# Side-chain replacements in a nanobody against a DnaA N-terminal domain-containing protein

The target is a DnaA N-terminal domain-containing protein from Calidifontibacillus erzurumensis.

Target sequence: MEKTNAKKAGTCVLYSIQKGAIDSKELQQLWTKVQNHLENQLSKQSYETWVKPTELLEINHFKRETIIAVPNEFAQDWLQSRYTKIFKEALYNVTNCCFRVIFVERKEAES

Starting nanobody, numbered sequentially along the chain: QVQLVESGGALVQPGGSLRLSCAASGFELRYYNPRWYRQAPGKEREWVAGMTFYRGRKSYEDSVKGRFTISRDDARNTVYLQMNSLKPEDTAVYYCNVRRGGQYWGQGTQVTVSS

Predicted starting complex, target first:
């Protein structure tokens, strides 16, 4: 008697993440799911201020790391100090994997 | 607990070299942008060098460009400042700094360039 939205224990649900290579479309689709999860848990103002401007730049399955672009240094500090846990939980909800969450200023991430 | 500890400061003659180290503990330095500052007697603390974690971009204050090199060793959780062609005006207490939900500073290491 399992509900349709139940997750399998101990299994990462995104195979392309496990390969260590993911194209930009898959990366965007993953991030949209994470952002949608956070939207459902936050006030509209908190979501639009702190989550909506974010972009997933990289996901490294081997290191269990995600690199997330944010608009500026203030957002980086705030998210790192206040939002690390909730982003980790959202990533776990979507991927069934524990990832470290690393925030980087968008201007640093530009080539 | 979060700590930064600088070392390597010494008395050195003009034209000499030193390598400063900043050992971090309580967090992984790899994910942060370390910076070096210095403060000479009677002066404001001034930025000297910085390095970004993501692209590894290095930047320097104009008076030290070509003479100083910032680097990092993530395995040792340490950032370095290689200082070459030292001048008397480089005499200062050198601090490392990271921004991590606030500013974190080491206690500093004294560099003295004098005959």
């Amino acid at each position: 008697m399992e509900k349709t939205n139940a997750k399998k224990a101990g299994t990462c649900v995104l195979y392309s993440i496990q390969k260590g290579a993911i194209d930009s479309k898959e990366l965007q689709q993953l991030w949209t799911k994470v952002q949608n999860h956070l939207e459902n848990q936050l006030s509209k103002q908190s979501y639009e201020t702190w989550v909506k401007p974010t972009e997933l730049l990289e996901i490294n399955h081997f290191k269990r790391e995600t690199i997330i672009a944010v608009p500026n240094e203030f957002a980086q500090d705030w998210l790192q100090s206040r939002y690390t846990k909730i982003f980790k939980e959202a990533l776990y909800n979507v991927t069934n994997c524990c990832f470290r969450v690393i925030f980087v200023e968008r201007k640093e991430a530009e080539s | 607990q979060v700590q930064l500890v600088e070392s390597g400061g010494a008395l050195v003659q003009p034209g000499g070299s030193l390598r400063l180290s900043c050992a971090a503990s309580g967090f992984e330095l790899r994910y942060y942008n370390p910076r070096w500052y210095r403060q000479a007697p009677g002066k404001e603390r001034e930025w000297v060098a910085g390095m970004t974690f993501y692209r590894g971009r290095k930047s320097y204050e104009d008076s030290v460009k070509g003479r100083f090199t910032i680097s990092r060793d993530d395995a040792r959780n340490t950032v370095y400042l290689q200082m070459n062609s030292l001048k008397p005006e480089d005499t200062a207490v050198y601090y490392c700094n990271v921004r991590r939900g606030g500013q974190y500073w080491g206690q500093g290491t004294q560099v003295t360039v004098s005959s």

All structures and binding effects described here were computed rather than measured.

1. The first candidate carried p.Arg99Tyr in the nanobody's CDR3, and predicted affinity fell. Arg99 had lain against the target's Glu73 and Asp77, forming salt bridges with both. The tyrosine variant could not be placed reliably on the target. A neutral ring is probably a poor substitute for a flexible, positive side chain beside these acids.

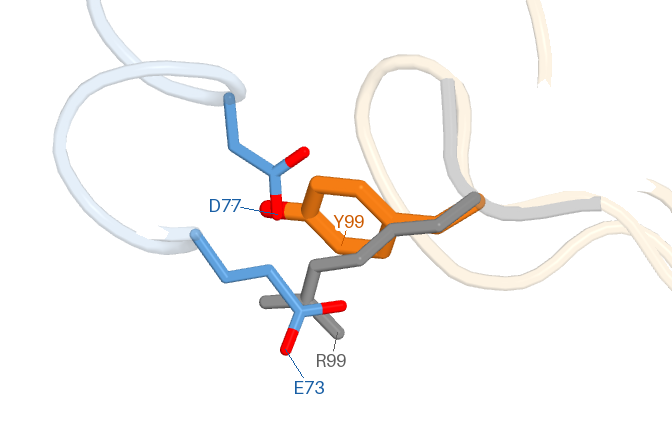
p.Arg99Tyr laid onto the earlier pose near Glu73 and Asp77, with the old side chain gray, the new one orange and target residues blue. In every panel, a dashed line is a polar contact in that particular model; the description keeps to bonds found in a majority of the models.

2. In CDR1, p.Tyr31Arg was predicted to be deleterious. Tyr31 had hydrogen-bonded to the target's Glu65 and Arg100 and rested against both, as well as Ile102. With arginine, the binding arrangement was uncertain. A positive charge might suit Glu65, but it would also sit near Arg100 and make a poor partner for the nonpolar Ile102.

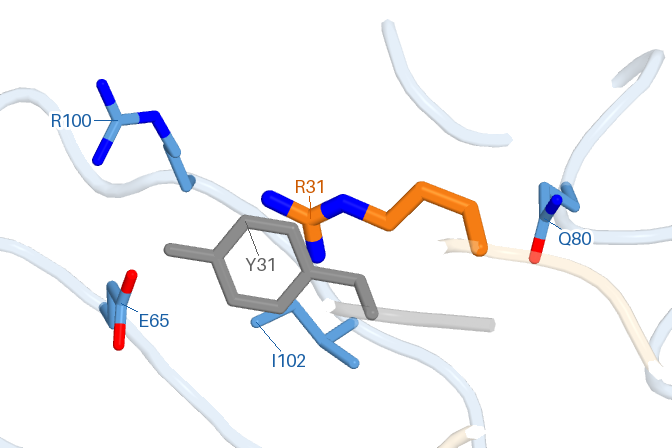
p.Tyr31Arg with the target's Glu65, Gln80, Arg100 and Ile102.

3. With p.Arg30Val, also in CDR1, the nanobody was predicted to bind more weakly. Arg30 had been close to the target's Lys63, a pairing of like charges that valine would remove. Yet the variant had no dependable docking position, and the starting contacts do not explain the loss.

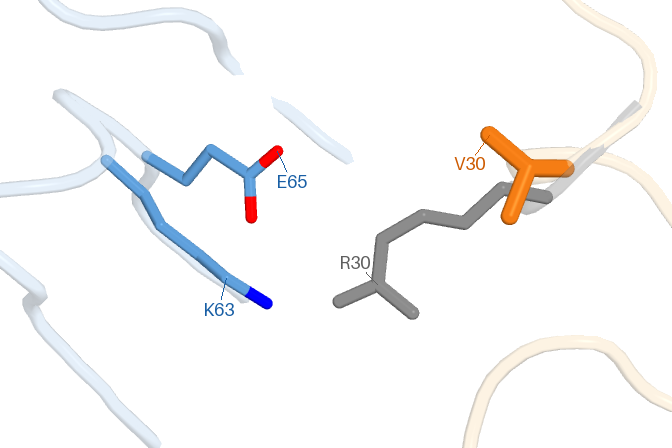
p.Arg30Val beside the target's Lys63 and Glu65.

4. The predicted effect of p.Arg35Asn was negative. Arg35, at the end of CDR1, had formed a salt bridge with the target's Glu73. Asparagine is shorter and uncharged, so it probably could not sustain that link, although the modelled complex was too uncertain to show it. The starting design remained the best design so far.

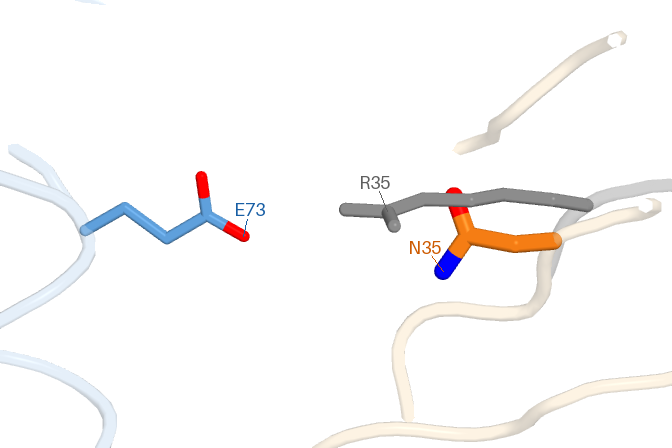
p.Arg35Asn and the target's Glu73.

5. Two replacements came together, p.Tyr31Ile in CDR1 and p.Phe53Met in CDR2, and predicted affinity rose sharply. Ile31 gave up the tyrosine's hydrogen bonds to the target's Glu65 and Arg100 but stayed against Ile102. Met53 kept the phenylalanine's contact with Val104, without its Ile102 contact or backbone hydrogen bond to Glu108. Elsewhere, the backbones of the nanobody's Gly101 and Gly102 gained hydrogen bonds to the target's Asp77, while Arg30 drew near the similarly charged Arg100. Shedding the rings may have let the nanobody settle differently, but neither replacement can be credited alone. Both were carried forward.

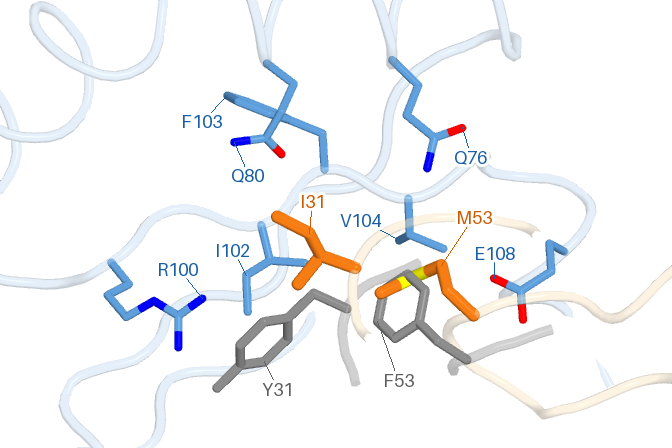
p.Tyr31Ile and p.Phe53Met among target residues including Arg100, Ile102, Val104 and Glu108.

6. Predicted affinity dropped steeply with p.Gly102Ala in CDR3. The glycine's backbone had hydrogen-bonded to the target's Asp77, whereas alanine made no consistent contact with the target. Glycine can adopt backbone angles that other residues resist, so even a methyl group may have disturbed the loop shape needed to reach the aspartate.

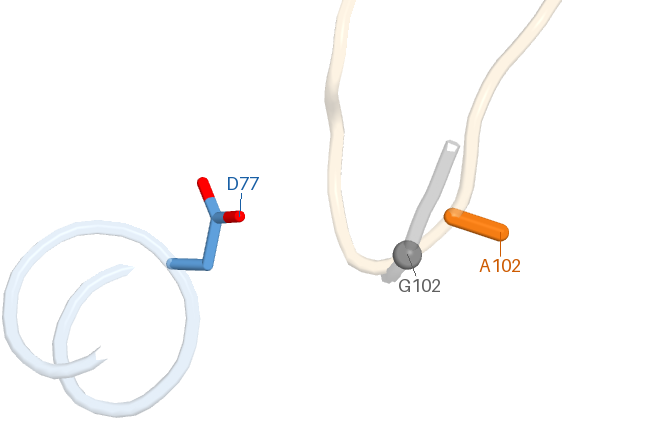
p.Gly102Ala near the target's Asp77.

7. Next door, p.Gly101Asn was predicted to be beneficial. Asn101 preserved the glycine's backbone hydrogen bond to the target's Asp77 and added a hydrogen bond to Ser81, one turn along the same helix. This position evidently had room for a side chain, and a small amide plausibly suited the polar surface. The candidate became the best design so far.

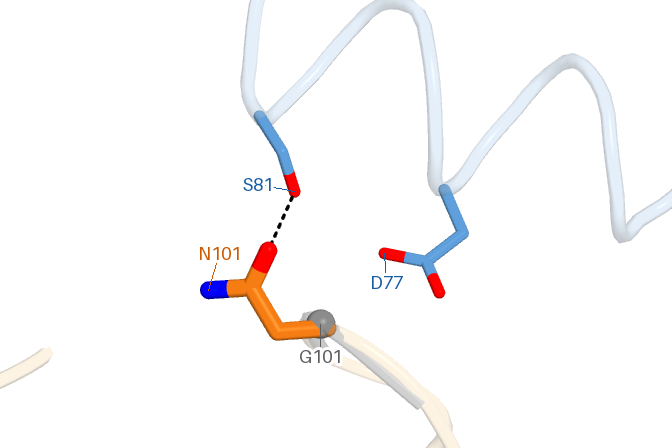
p.Gly101Asn with the target's Asp77 and Ser81.

8. The CDR2 replacement p.Arg55Leu was predicted to be neutral. Arg55 had leaned on the target's Ala109 and hydrogen-bonded to its backbone. Leucine still touched Ala109 and used its own backbone to bond with Glu108. The exchange seems to have been about even, suggesting little need for a charge here. Arg55 was retained.

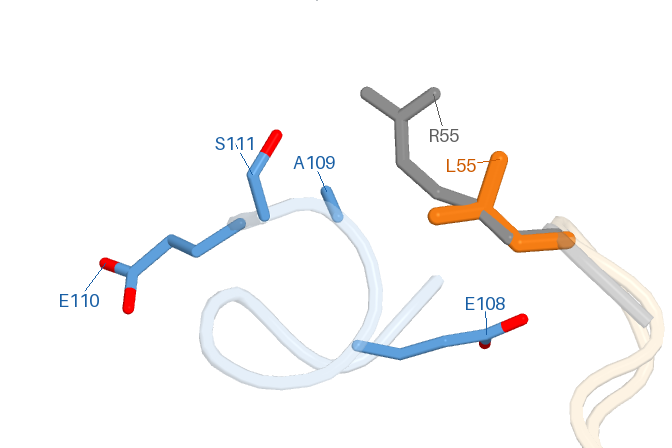
p.Arg55Leu alongside target residues Glu108, Ala109, Glu110 and Ser111.

9. A candidate with p.Thr52Lys in CDR2 was predicted to bind more tightly. Threonine had simply rested on the target's Glu108. Lysine kept that contact and reached Glu105 to form a salt bridge, a likely advantage of placing a long, positive side chain among acids. The nanobody's Asn33 also gained hydrogen bonds to Gln76 and Glu105. Its Arg57 lost bonds to the backbone of Glu108 and Glu110 and approached the positive Lys107. Lys52 joined Ile31, Met53 and Asn101 in the best design so far.

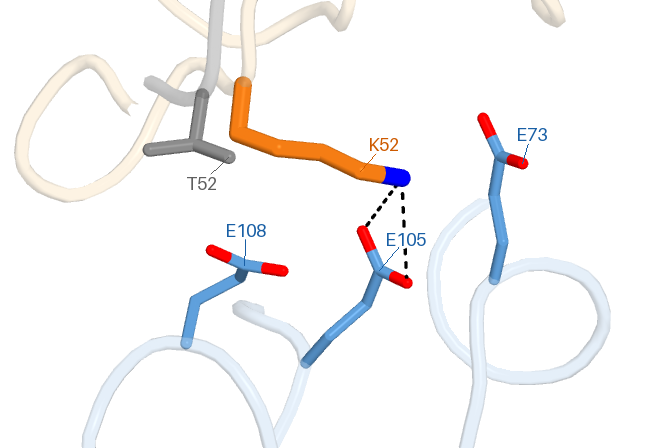
p.Thr52Lys with the target's Glu73, Glu105 and Glu108.

10. The charge-preserving replacement p.Arg57Lys in CDR2 lowered predicted affinity. Despite its proximity to the target's Lys107, Arg57 had formed a salt bridge with Glu108. Lysine found no lasting partner, and the nanobody's Asn33 lost its bond to Glu105, although residues 54 and 55 gained backbone bonds to Glu108. Arginine's reach and broad guanidinium group may matter here beyond charge alone.

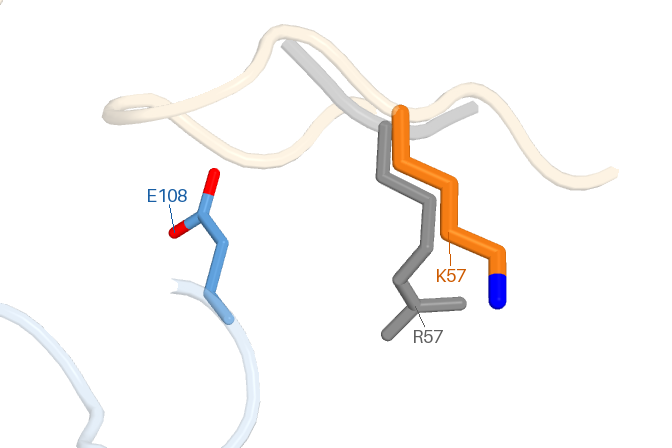
p.Arg57Lys and the target's Glu108.

11. Restoring the original aromatics with p.Ile31Tyr and p.Met53Phe had a strongly negative predicted effect. Ile31 had nestled against the target's Gln80 and Ile102, whereas tyrosine met Arg100 and hydrogen-bonded to it. Phe53 added Ile102 to the methionine's Val104 contact. The nanobody's Tyr32 gained a bond to Gln80, but the salt bridges from its Glu28 to Arg100 and its Arg30 to Glu65 disappeared. The rings may have displaced CDR1, though their individual effects remained unresolved.

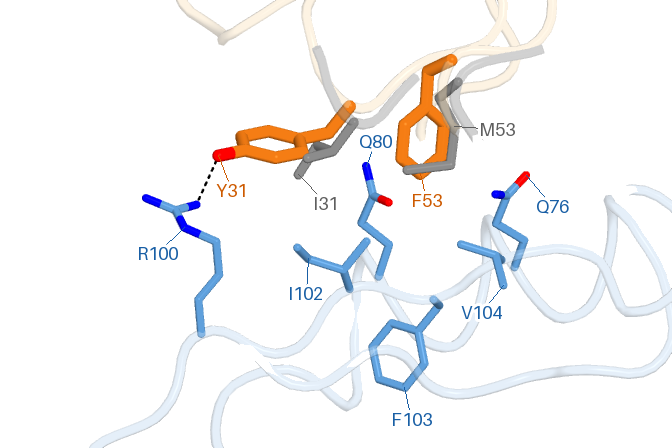
p.Ile31Tyr and p.Met53Phe with target residues including Gln80, Arg100, Ile102 and Val104.

12. Reversing a CDR1 charge with p.Glu28Arg was predicted to weaken binding. Glu28 had formed a salt bridge with the target's Arg100, and the replacement left like charges facing each other. The nanobody's Ile31 also lost contact with Gln80 and Ile102, suggesting that repulsion shifted the surrounding loop.

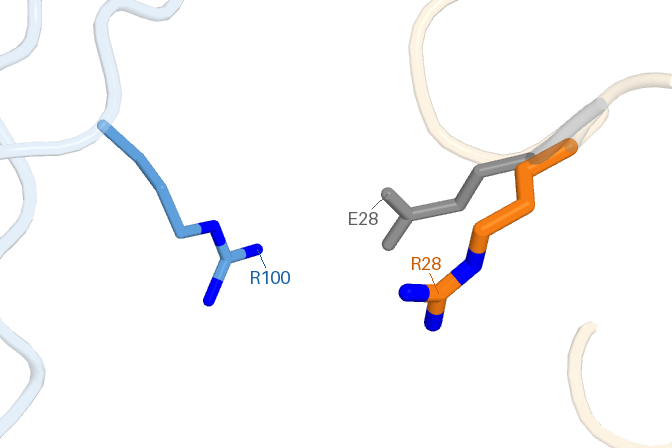
p.Glu28Arg beside the target's Arg100.

13. The candidate bearing p.Gly102Ser was predicted to bind much more weakly. Like alanine, serine lost the backbone hydrogen bond to the target's Asp77 and made no regular contact in its place. The nanobody's Asn101 also let go of Asp77, and Arg99 came away from Glu73 and Phe74, while Lys52 gained a salt bridge with Glu73. With both small side chains disfavored, this part of CDR3 probably depends on glycine's compactness or backbone freedom.

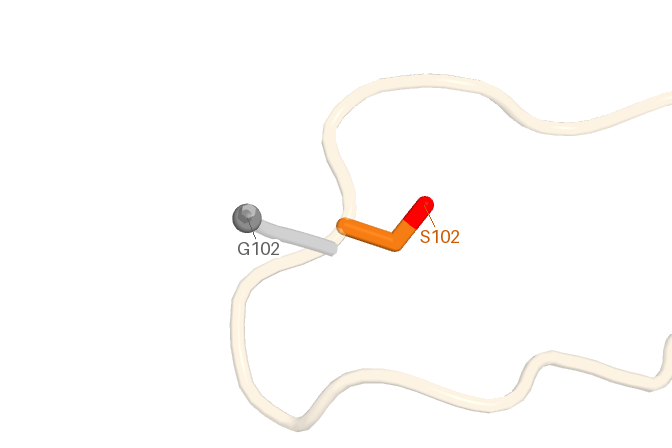
p.Gly102Ser, with the old binder laid onto the new pose and no target residue close enough to draw.

14. With p.Lys52Ser, predicted affinity fell a long way. Lys52 had bridged to the target's Glu105 and lain against Glu108, but the serine variant yielded no trustworthy model of the complex. Serine, like the original threonine, is short and neutral, which supports the inference that this position benefits from both reach and positive charge.

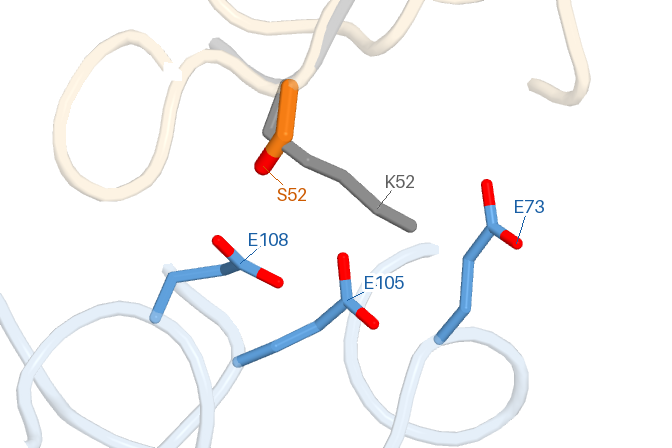
p.Lys52Ser laid onto the earlier pose beside the target's Glu73, Glu105 and Glu108.

15. In CDR2, p.Tyr54Lys was predicted to be highly deleterious. Tyr54 had hydrogen-bonded to the target's Glu58 while covering Ile67, Val104, Glu108 and Ala109. Lysine formed a salt bridge with Glu58 and kept Ile67 and Val104, but no longer touched Glu108 or Ala109. Among other shifts, the nanobody's Lys52 gained Glu73 and Arg55 gained Glu110, while Ile31 lost Gln80 and Asn33 lost Glu105. The new charge pairs apparently could not replace a broad ring on this partly hydrophobic patch.

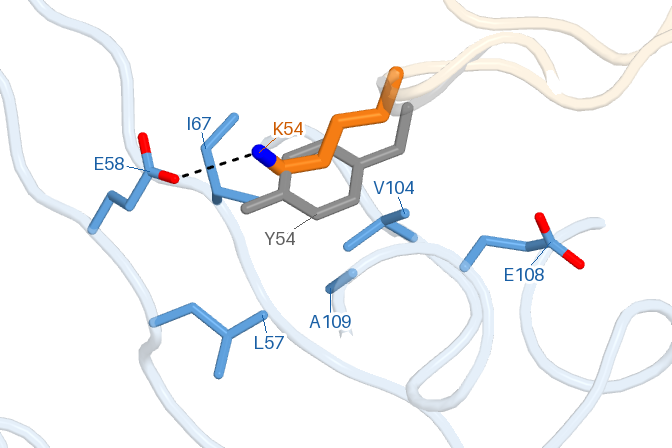
p.Tyr54Lys among the target's Leu57, Glu58, Ile67, Val104, Glu108 and Ala109.

16. Combining p.Tyr32Glu in CDR1 with p.Arg57Tyr in CDR2 greatly reduced predicted affinity. Tyr32 had only grazed the target's Gln80, and glutamate hydrogen-bonded to it. Tyr57 lay against Glu108 and Ser111 and bonded to the latter's backbone, but gave up the arginine's salt bridge with Glu108. The nanobody's residues 54 and 55 gained backbone bonds to Glu108, while Asn33 lost Glu105, Arg99 lost Phe74 and Asn101 lost Ser81. Some of these shifts echoed p.Arg57Lys, so removing the arginine may have contributed, but the effect of Glu32 could not be separated.

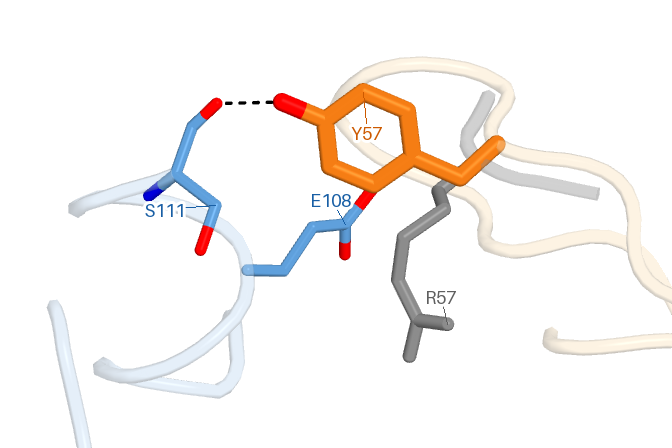
p.Arg57Tyr with the target's Glu108 and Ser111.

17. For p.Lys52Ser together with p.Asn101Met, the predicted effect was large and negative. Ser52 touched and hydrogen-bonded to the target's Glu108 but lacked the lysine's salt bridge with Glu105. Met101 kept the backbone bond to Asp77 and lost the one Asn101 had by then made to Ser81. The nanobody's Arg57 exchanged its Glu108 salt bridge for a bond to the backbone of Glu110. Since Ser52 alone had already caused a large predicted loss, this candidate said little about methionine.

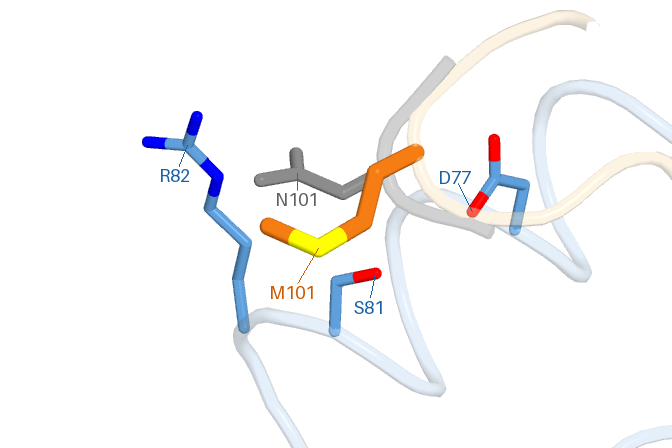
p.Asn101Met near the target's Asp77, Ser81 and Arg82.

18. The CDR1 replacement p.Asn33Tyr left the nanobody predicted to bind far more weakly. Asn33 had hydrogen-bonded to the target's Glu73, Gln76 and Glu105, linking a helix and a strand. With tyrosine, the nanobody's placement became unclear. A bulky ring probably could not fit where the compact amide had served these polar neighbors.

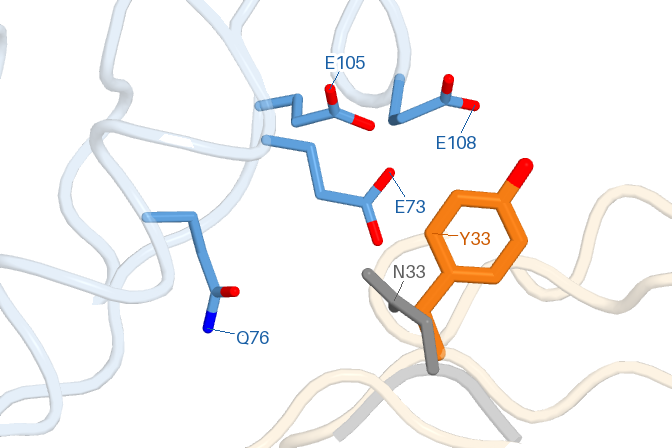
p.Asn33Tyr with the target's Glu73, Gln76, Glu105 and Glu108.

The best design overall was candidate 9, carrying p.Tyr31Ile, p.Thr52Lys, p.Phe53Met and p.Gly101Asn. It was predicted to bind much more tightly than the starting nanobody, and its interface was modelled with confidence.

Final sequence: QVQLVESGGALVQPGGSLRLSCAASGFELRIYNPRWYRQAPGKEREWVAGMKMYRGRKSYEDSVKGRFTISRDDARNTVYLQMNSLKPEDTAVYYCNVRRNGQYWGQGTQVTVSS

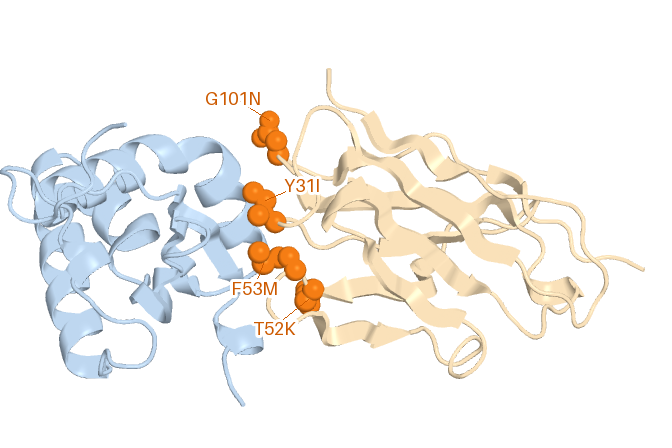
The final complex, with the target pale blue, the nanobody pale orange and side chains that differ from the start shown as orange spheres.

Against this target, the predictions favor long, positive side chains facing its acidic residues: the nanobody's Arg35 at Glu73, Lys52 at Glu105, Arg57 at Glu108, and Arg99 along Glu73, Phe74 and Asp77. The target's Arg100 calls for the opposite charge, supplied by Glu28. The nanobody's Arg30 is worth keeping too, since it reached Glu65 in the final model despite positive neighbors.

On the target's hydrophobic strand residues, the predictions favor Ile31 and Met53 as a pair against Ile102 and Val104, with the ring of Tyr54 covering Ile67 and Val104 and bonding to Glu58. The polar surface suits compact residues from the nanobody: Asn33 among Glu73, Gln76 and Glu105, Asn101 by Asp77 and Ser81, and Gly102 for a backbone approach to Asp77. Position 55 tolerated either arginine or leucine.

The changes to avoid, by these predictions, are a side chain at nanobody position 102, a bulky ring at 33, the original aromatic pair at 31 and 53, a short neutral residue at 35 or 52, and a positive charge at 28 or 31. Even a new salt bridge was predicted to be a poor trade when it cost the ring at 54.